Student: The target is Regulator of ribonuclease activity B from Pseudoalteromonas atlantica.

Target sequence: MSTEEQAEWFEFNQETVEALIEDGSDSTKPHTIEYHFAGDDFDVLEKAAVDAFKAGFEVGDAEELMLDDGGTIFCFDAVVERLLDVDLINADTVKLLAIAQKQNVQFDGWGTYFIES

Starting minibinder: RSNEIKYLWAYKTEAGPLRIKQTADDESGPVNVKLTIYLKGKTITLDMVLPGFDADDEDFDFDELLKEGPKIIYKKAYKVLKKLQ

Structure prediction before any mutation:
């Protein structure tokens, strides 16, 4: 991962956290953050899930999603509970991007439920 | 609304960040989902009925809605995600 690519991810994370707060999420409360991985090879994706588990994330089994055009993708989430703090999310992102590069799978981004006061 | 379920998806694409806010209302009848999509400084709002979920059904399962709803939305969005890469 290049220094430029890392900076792009950090900007992406900051903008996403700002959007959550602006739309009503309470950054002082724990959020369940779900980092999304995808790939077209189930066994390869499961190796990434094992790496994420060893890195301290909760992981579910990789799941098959059948697309409207008949294609198939596999996905799993690496899940952690964090305050909505961009520095913590950036640290997670560095670890997860390294896993995605090692296993040649896609790290797409992340999502979370809003936690409102 | 007090019984709304709100979720934000954020995907990093070659065309820039794609963020999808999902709001679901499960008070009665078919579950309606409002999608607010942000891409390239534009905002688009769409409404859809989430297939397979009806809040009036005797076997309605809120935990399954929380688990499966996002997957249904991801499947529909996937072609857009691939085109943006």
């Amino acid at each position: 991962m290049s220094t430029e690519e890392q900076a792009e991810w950090f900007e992406f994370n900051q903008e996403t956290v700002e959007a959550l707060i602006e739309d009503g999420s309470d950054s002082t409360k724990p959020h369940t953050i779900e980092y999304h991985f995808a790939g077209d090879d189930f066994d390869v994706l499961e190796k990434a899930a094992v790496d994420a588990f060893k890195a301290g994330f909760e992981v579910g089994d990789a799941e098959e999603l059948m697309l409207d055009d008949g294609g198939t993708i596999f996905c799993f989430d690496a899940v952690v509970e964090r305050l909505l703090d961009v520095d913590l999310i950036n640290a997670d992102t560095v670890k997860l991007l390294a896993i995605a590069q090692k296993q040649n799978v896609q790290f797409d981004g992340w999502g979370t439920y809003f936690i409102e006061s | 609304r007090s019984n709304e379920i709100k979720y934000l998806w954020a995907y990093k694409t070659e065309a820039g960040p794609l963020r999808i806010k999902q709001t679901a209302d499960d008070e009665s009848g078919p579950v309606n989902v409002k999608l607010t999509i942000y891409l390239k400084g534009k905002t688009i709002t769409l409404d859809m009925v989430l297939p397979g979920f009806d809040a009036d059904d005797e076997d309605f399962d809120f935990d399954e809605l929380l688990k499966e709803g996002p997957k249904i939305i991801y499947k529909k969005a996937y072609k857009v995600l691939k085109k943006l890469q």

Tutor: Every structure and binding outcome discussed here is predicted by computation rather than measured.

Student: What comes of changing the binder's R to S at position 1 and K to E at position 79?

Tutor: The pair is computed to be neutral, so the parent sequence, meaning the best design so far, stays. Position 1 makes no lasting contact either way. In the binder's helix, K79 lies against target D69, whereas E79 meets target L67 and hydrogen-bonds to the backbone of D68. Repulsion between the two acids may offset that bond.

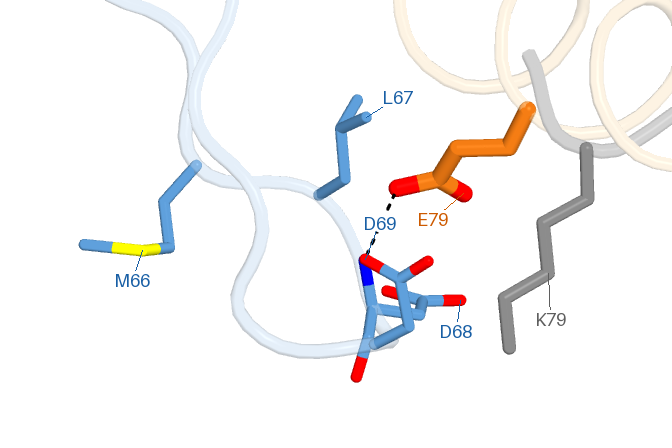
K to E at position 79, with the old side chain gray, the new one orange, and target M66, L67, D68 and D69 blue. The close-ups each come from a single predicted structure, whose polar contacts are dashed; the text counts only contacts that most of the models share.

Student: And W to L at position 9 with Y to M at position 11?

Tutor: This variant is computed to be favorable and becomes the parent sequence. Both positions, in the binder's first strand, keep their contacts: 9 grazes target W110 and G111, and 11 rests on target D108. Binder Y74 and Y78 gain hydrogen bonds to target D77 and H36, but other bonds vanish, leaving the cause unclear.

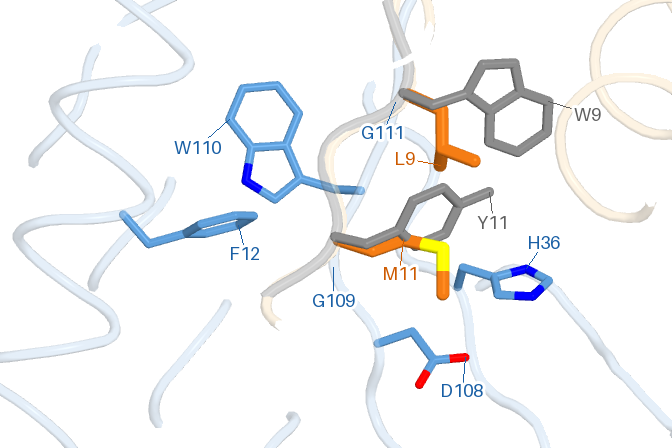
W to L at position 9 and Y to M at position 11, with target H36, D108, W110 and G111.

Student: What about R to M at position 19?

Tutor: That is computed to be probably unfavorable, and is not kept. On the binder's second strand, R19 forms a salt bridge with target E15. Methionine touches target E15 and T16, which perhaps does not repay the lost charge pairing.

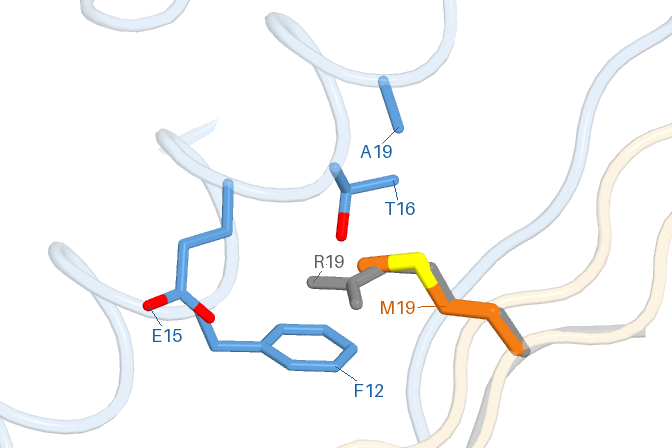
R to M at position 19, with target F12, E15, T16 and A19.

Student: How does K to I at position 6 fare with L to V at position 66?

Tutor: It is computed to be neutral, so the parent sequence stands. Isoleucine keeps the backbone pairing with target F114 but loses lysine's salt bridge to target E116 and hydrogen bond to D23. Valine, in the helix, still reaches target Y113. Why the losses cost so little is unclear.

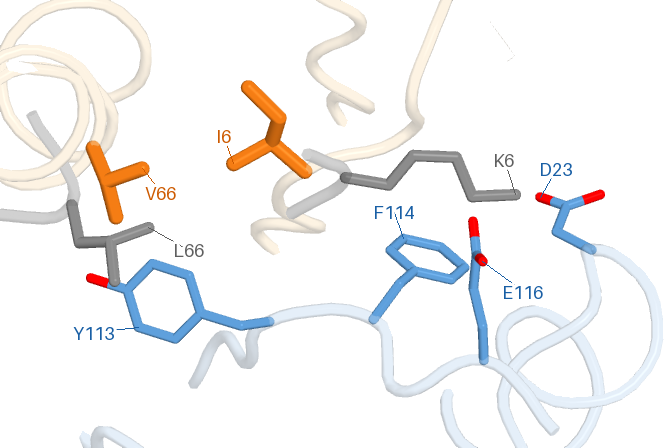
K to I at position 6 and L to V at position 66, with target D23, Y113, F114 and E116.

Student: And M to W at position 11 with Y to A at position 78?

Tutor: These are also computed to be neutral, and neither is retained. Tryptophan extends the contact with target D108 to H36 and G109. Alanine gives up tyrosine's hydrogen bonds to target H36 and D108, touching only L67. Gain and loss may cancel.

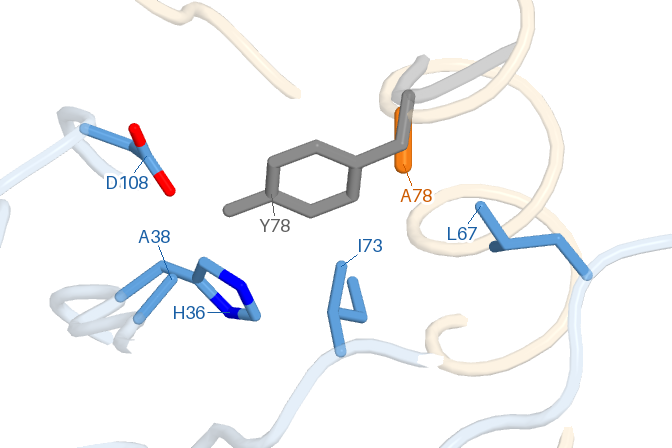
Y to A at position 78, with target H36, L67, I73 and D108.

Student: What of Y to F at position 7 with Y to R at position 78?

Tutor: The computed effect is neutral, leaving the parent sequence in place. Without the hydroxyl, binder F7 cannot hydrogen-bond to target E34, but its ring still covers target G111 through Y113. Binder R78 makes only glancing contact, while binder Y74 picks up a hydrogen bond to target D108, possibly compensating.

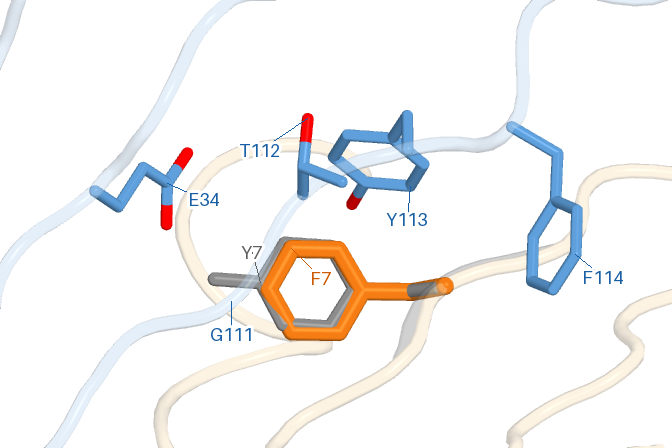
Y to F at position 7, with target E34, G111, T112 and Y113.

Student: How about I to V at position 5 with K to M at position 75?

Tutor: Computed to be unfavorable, this variant is set aside. Position 5 still touches target Y113, while position 75 shifts from target L65 to M66 and L67. Binder P70, Y74 and Y78 each lose a packing contact, which may matter, but neither replacement can be singled out.

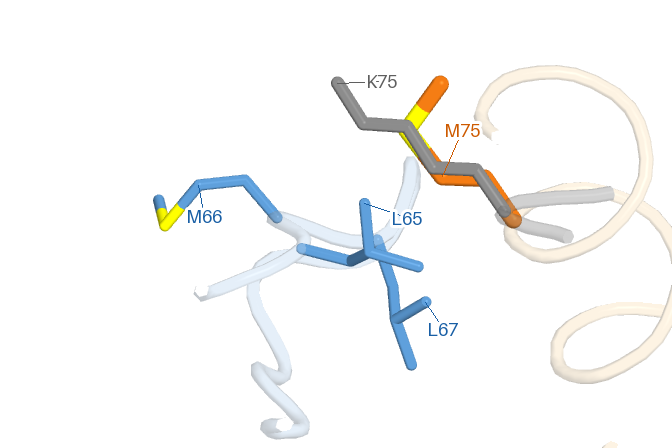
K to M at position 75, with target L65, M66 and L67.

Student: And L to I at position 9 with K to E at position 79?

Tutor: Together they are computed to be neutral and are not adopted. Binder I9 gains contact with target H36. Position 79, which in this parent sequence forms a salt bridge with target D68, trades it for a hydrogen bond to that residue's backbone and contact with target L67, bringing like charges together.

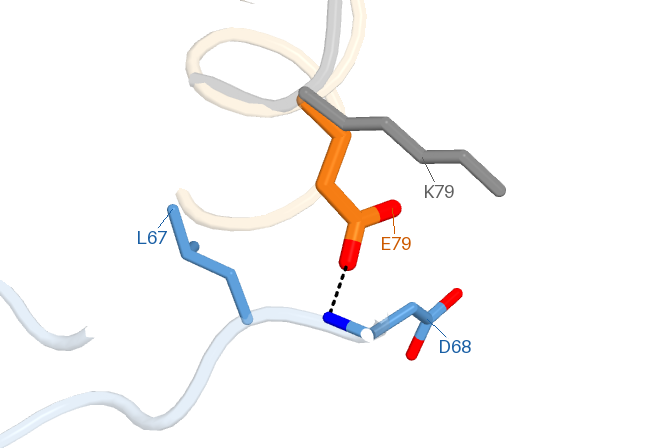
K to E at position 79, with target L67 and D68.

Student: What does K to H at position 6 do?

Tutor: It is computed to be unfavorable, so lysine stays. Histidine, shorter and mostly uncharged, holds on to target F114 but loses the links to D23 and E116. Isoleucine loses those too in a neutral variant, so they cannot be the whole explanation.

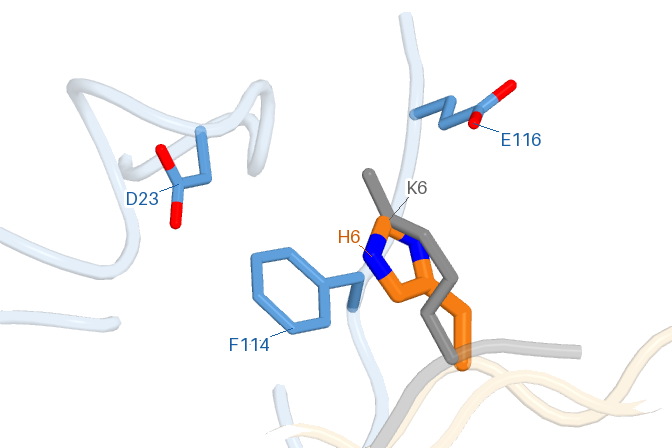
K to H at position 6, with target D23, F114 and E116.

Student: And K to I at position 12 with K to F at position 82?

Tutor: The pair is computed to be unfavorable and is dropped. Isoleucine still sits against target E8, W9 and F12, but lacks lysine's salt bridge to E8 and backbone pairing with D108. In the helix, phenylalanine forfeits a salt bridge to target D69 and hardly reaches the surface. Either loss could be responsible.

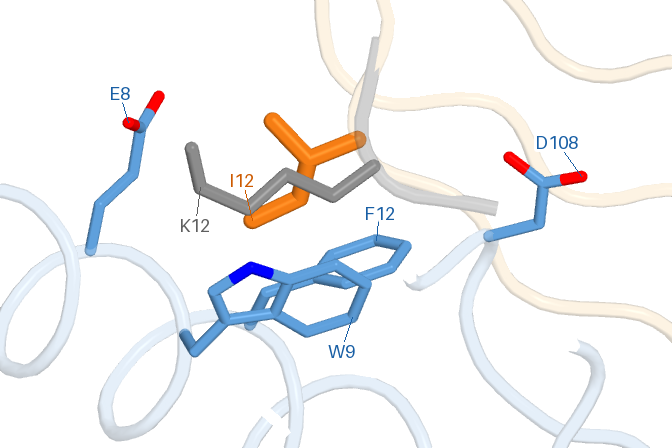
K to I at position 12, with target E8, W9, F12 and D108.

Student: What about R to F at position 19 with K to E at position 79?

Tutor: This combination is computed to be favorable, and both replacements enter the parent sequence. Position 19 exchanges its salt bridge with target E15 for a ring lying on T16. Binder E79 again trades the salt bridge with target D68 for a backbone hydrogen bond and contact with L67. Its earlier pairings are neutral, which hints at a role for the ring, but no variant isolates that.

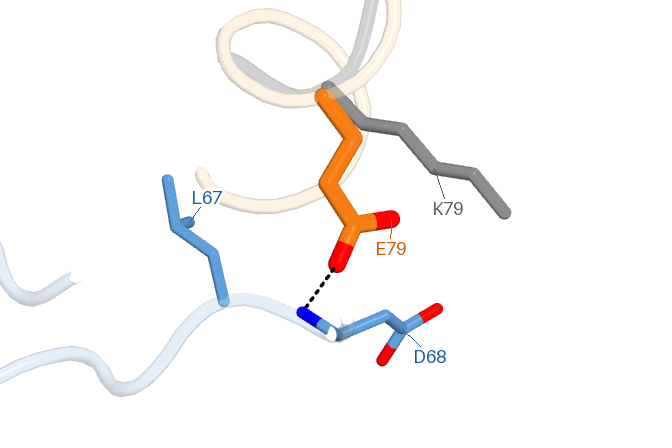
K to E at position 79, beside target L67 and D68.

Student: How does R to S at position 1 fare with P to K at position 70?

Tutor: It is computed to be favorable, giving a new parent sequence. Position 1 still has no stable partner. Lysine keeps proline's contact with target Y113 and adds a salt bridge to target E34; it also generally suits a helix better. Both effects are plausible contributors, though the replacements come together.

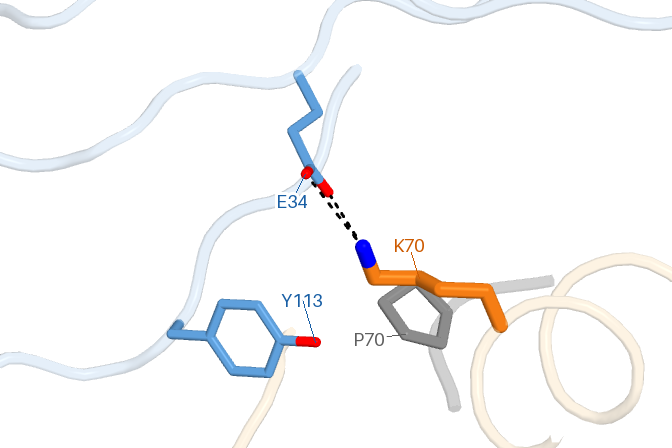
P to K at position 70, with target E34 and Y113.

Student: And F to I at position 62 with L to I at position 66?

Tutor: These helix replacements are computed to be neutral and are left out. Position 62 has no persistent target contact before or after, and position 66 loosens against target Y113 without evident cost.

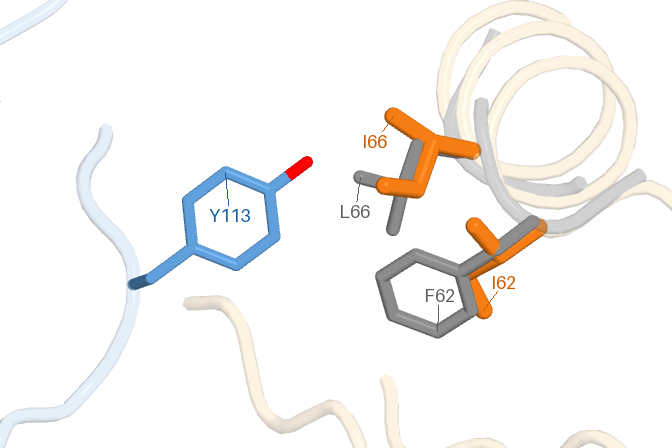
F to I at position 62 and L to I at position 66, with target Y113.

Student: What of L to I at position 8 with F to M at position 19?

Tutor: That variant is computed to be unfavorable, so the parent sequence holds. Isoleucine preserves leucine's contacts with target L20, T112 and F114. Phenylalanine by now spans target E15, T16 and A19, whereas methionine reaches only A19. The smaller footprint may hurt, as may contacts lost by binder I5 and K6.

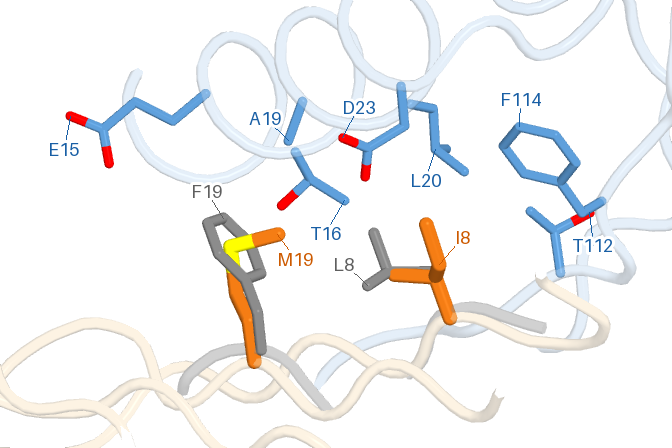
L to I at position 8 and F to M at position 19, with target E15, T16, A19, L20 and F114.

Student: How about L to N at position 66 with K to N at position 83?

Tutor: The result is computed to be unfavorable, and neither is kept. Position 83 has no steady contact either way, and binder N66 only brushes target Y113. Since isoleucine does likewise in a neutral variant, asparagine's polarity or weak helix preference may be the problem.

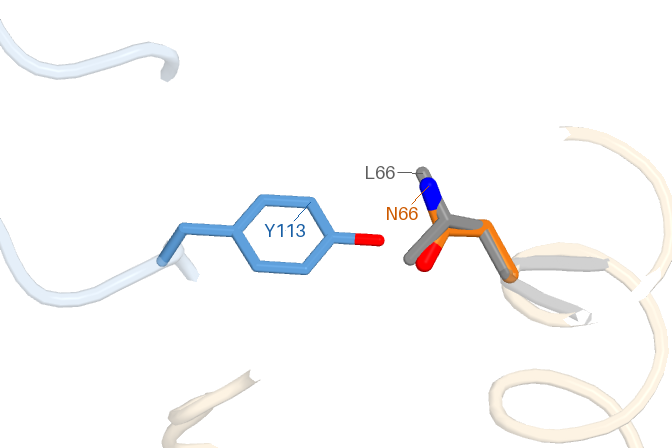
L to N at position 66, with target Y113.

Student: And D to L at position 26?

Tutor: It is computed to be slightly favorable and is carried forward. Neither residue at this loop position consistently meets the target, so contacts do not explain the gain.

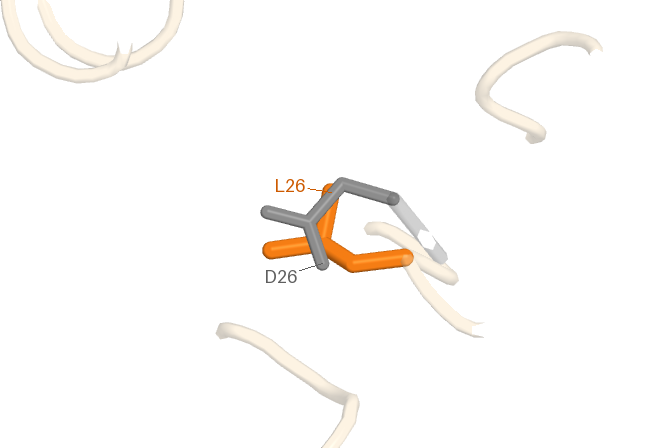
D to L at position 26, with no target residue near enough to draw.

Student: Which design is best overall?

Tutor: That last variant, which is computed to be far more favorable than the start and has a confidently predicted interface. It carries S1, L9, M11, F19, L26, K70 and E79.

Its sequence: SSNEIKYLLAMKTEAGPLFIKQTADLESGPVNVKLTIYLKGKTITLDMVLPGFDADDEDFDFDELLKEGKKIIYKKAYEVLKKLQ

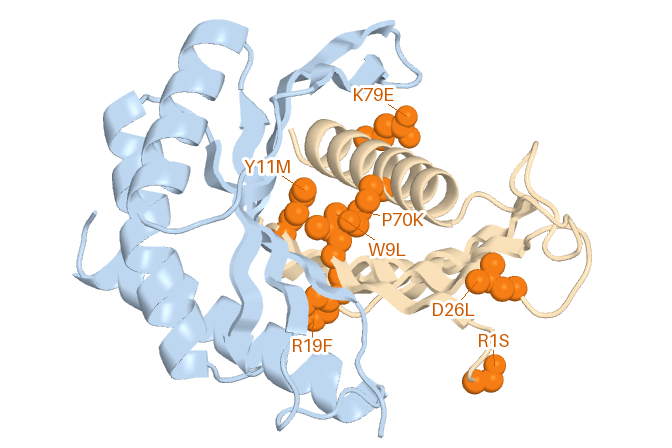
The final complex, with the target pale blue, the binder pale orange, and side chains differing from the start as orange spheres.

Student: What does this target want from a binder?

Tutor: The predictions favor a strand whose positions 6, 8, 10 and 12 pair with the backbone of target F114, T112, W110 and D108. In the best model, binder lysines 6, 12, 21, 70, 75 and 82 meet target acids, while binder L8, A10 and F19 lay nonpolar side chains against the target's helix. An aromatic ring at 7 and a nonpolar residue at 66 cover target Y113, and leucine at 9 with methionine at 11 is preferred to the starting aromatic pair. Binder Y74 and Y78 hydrogen-bond to target H36, though Y78 is replaceable in some pairings.

The predictions argue against histidine at 6 and probably methionine at 19. They also disfavor, as pairs, binder V5 with M75, I12 with F82, I8 with M19, and N66 with N83.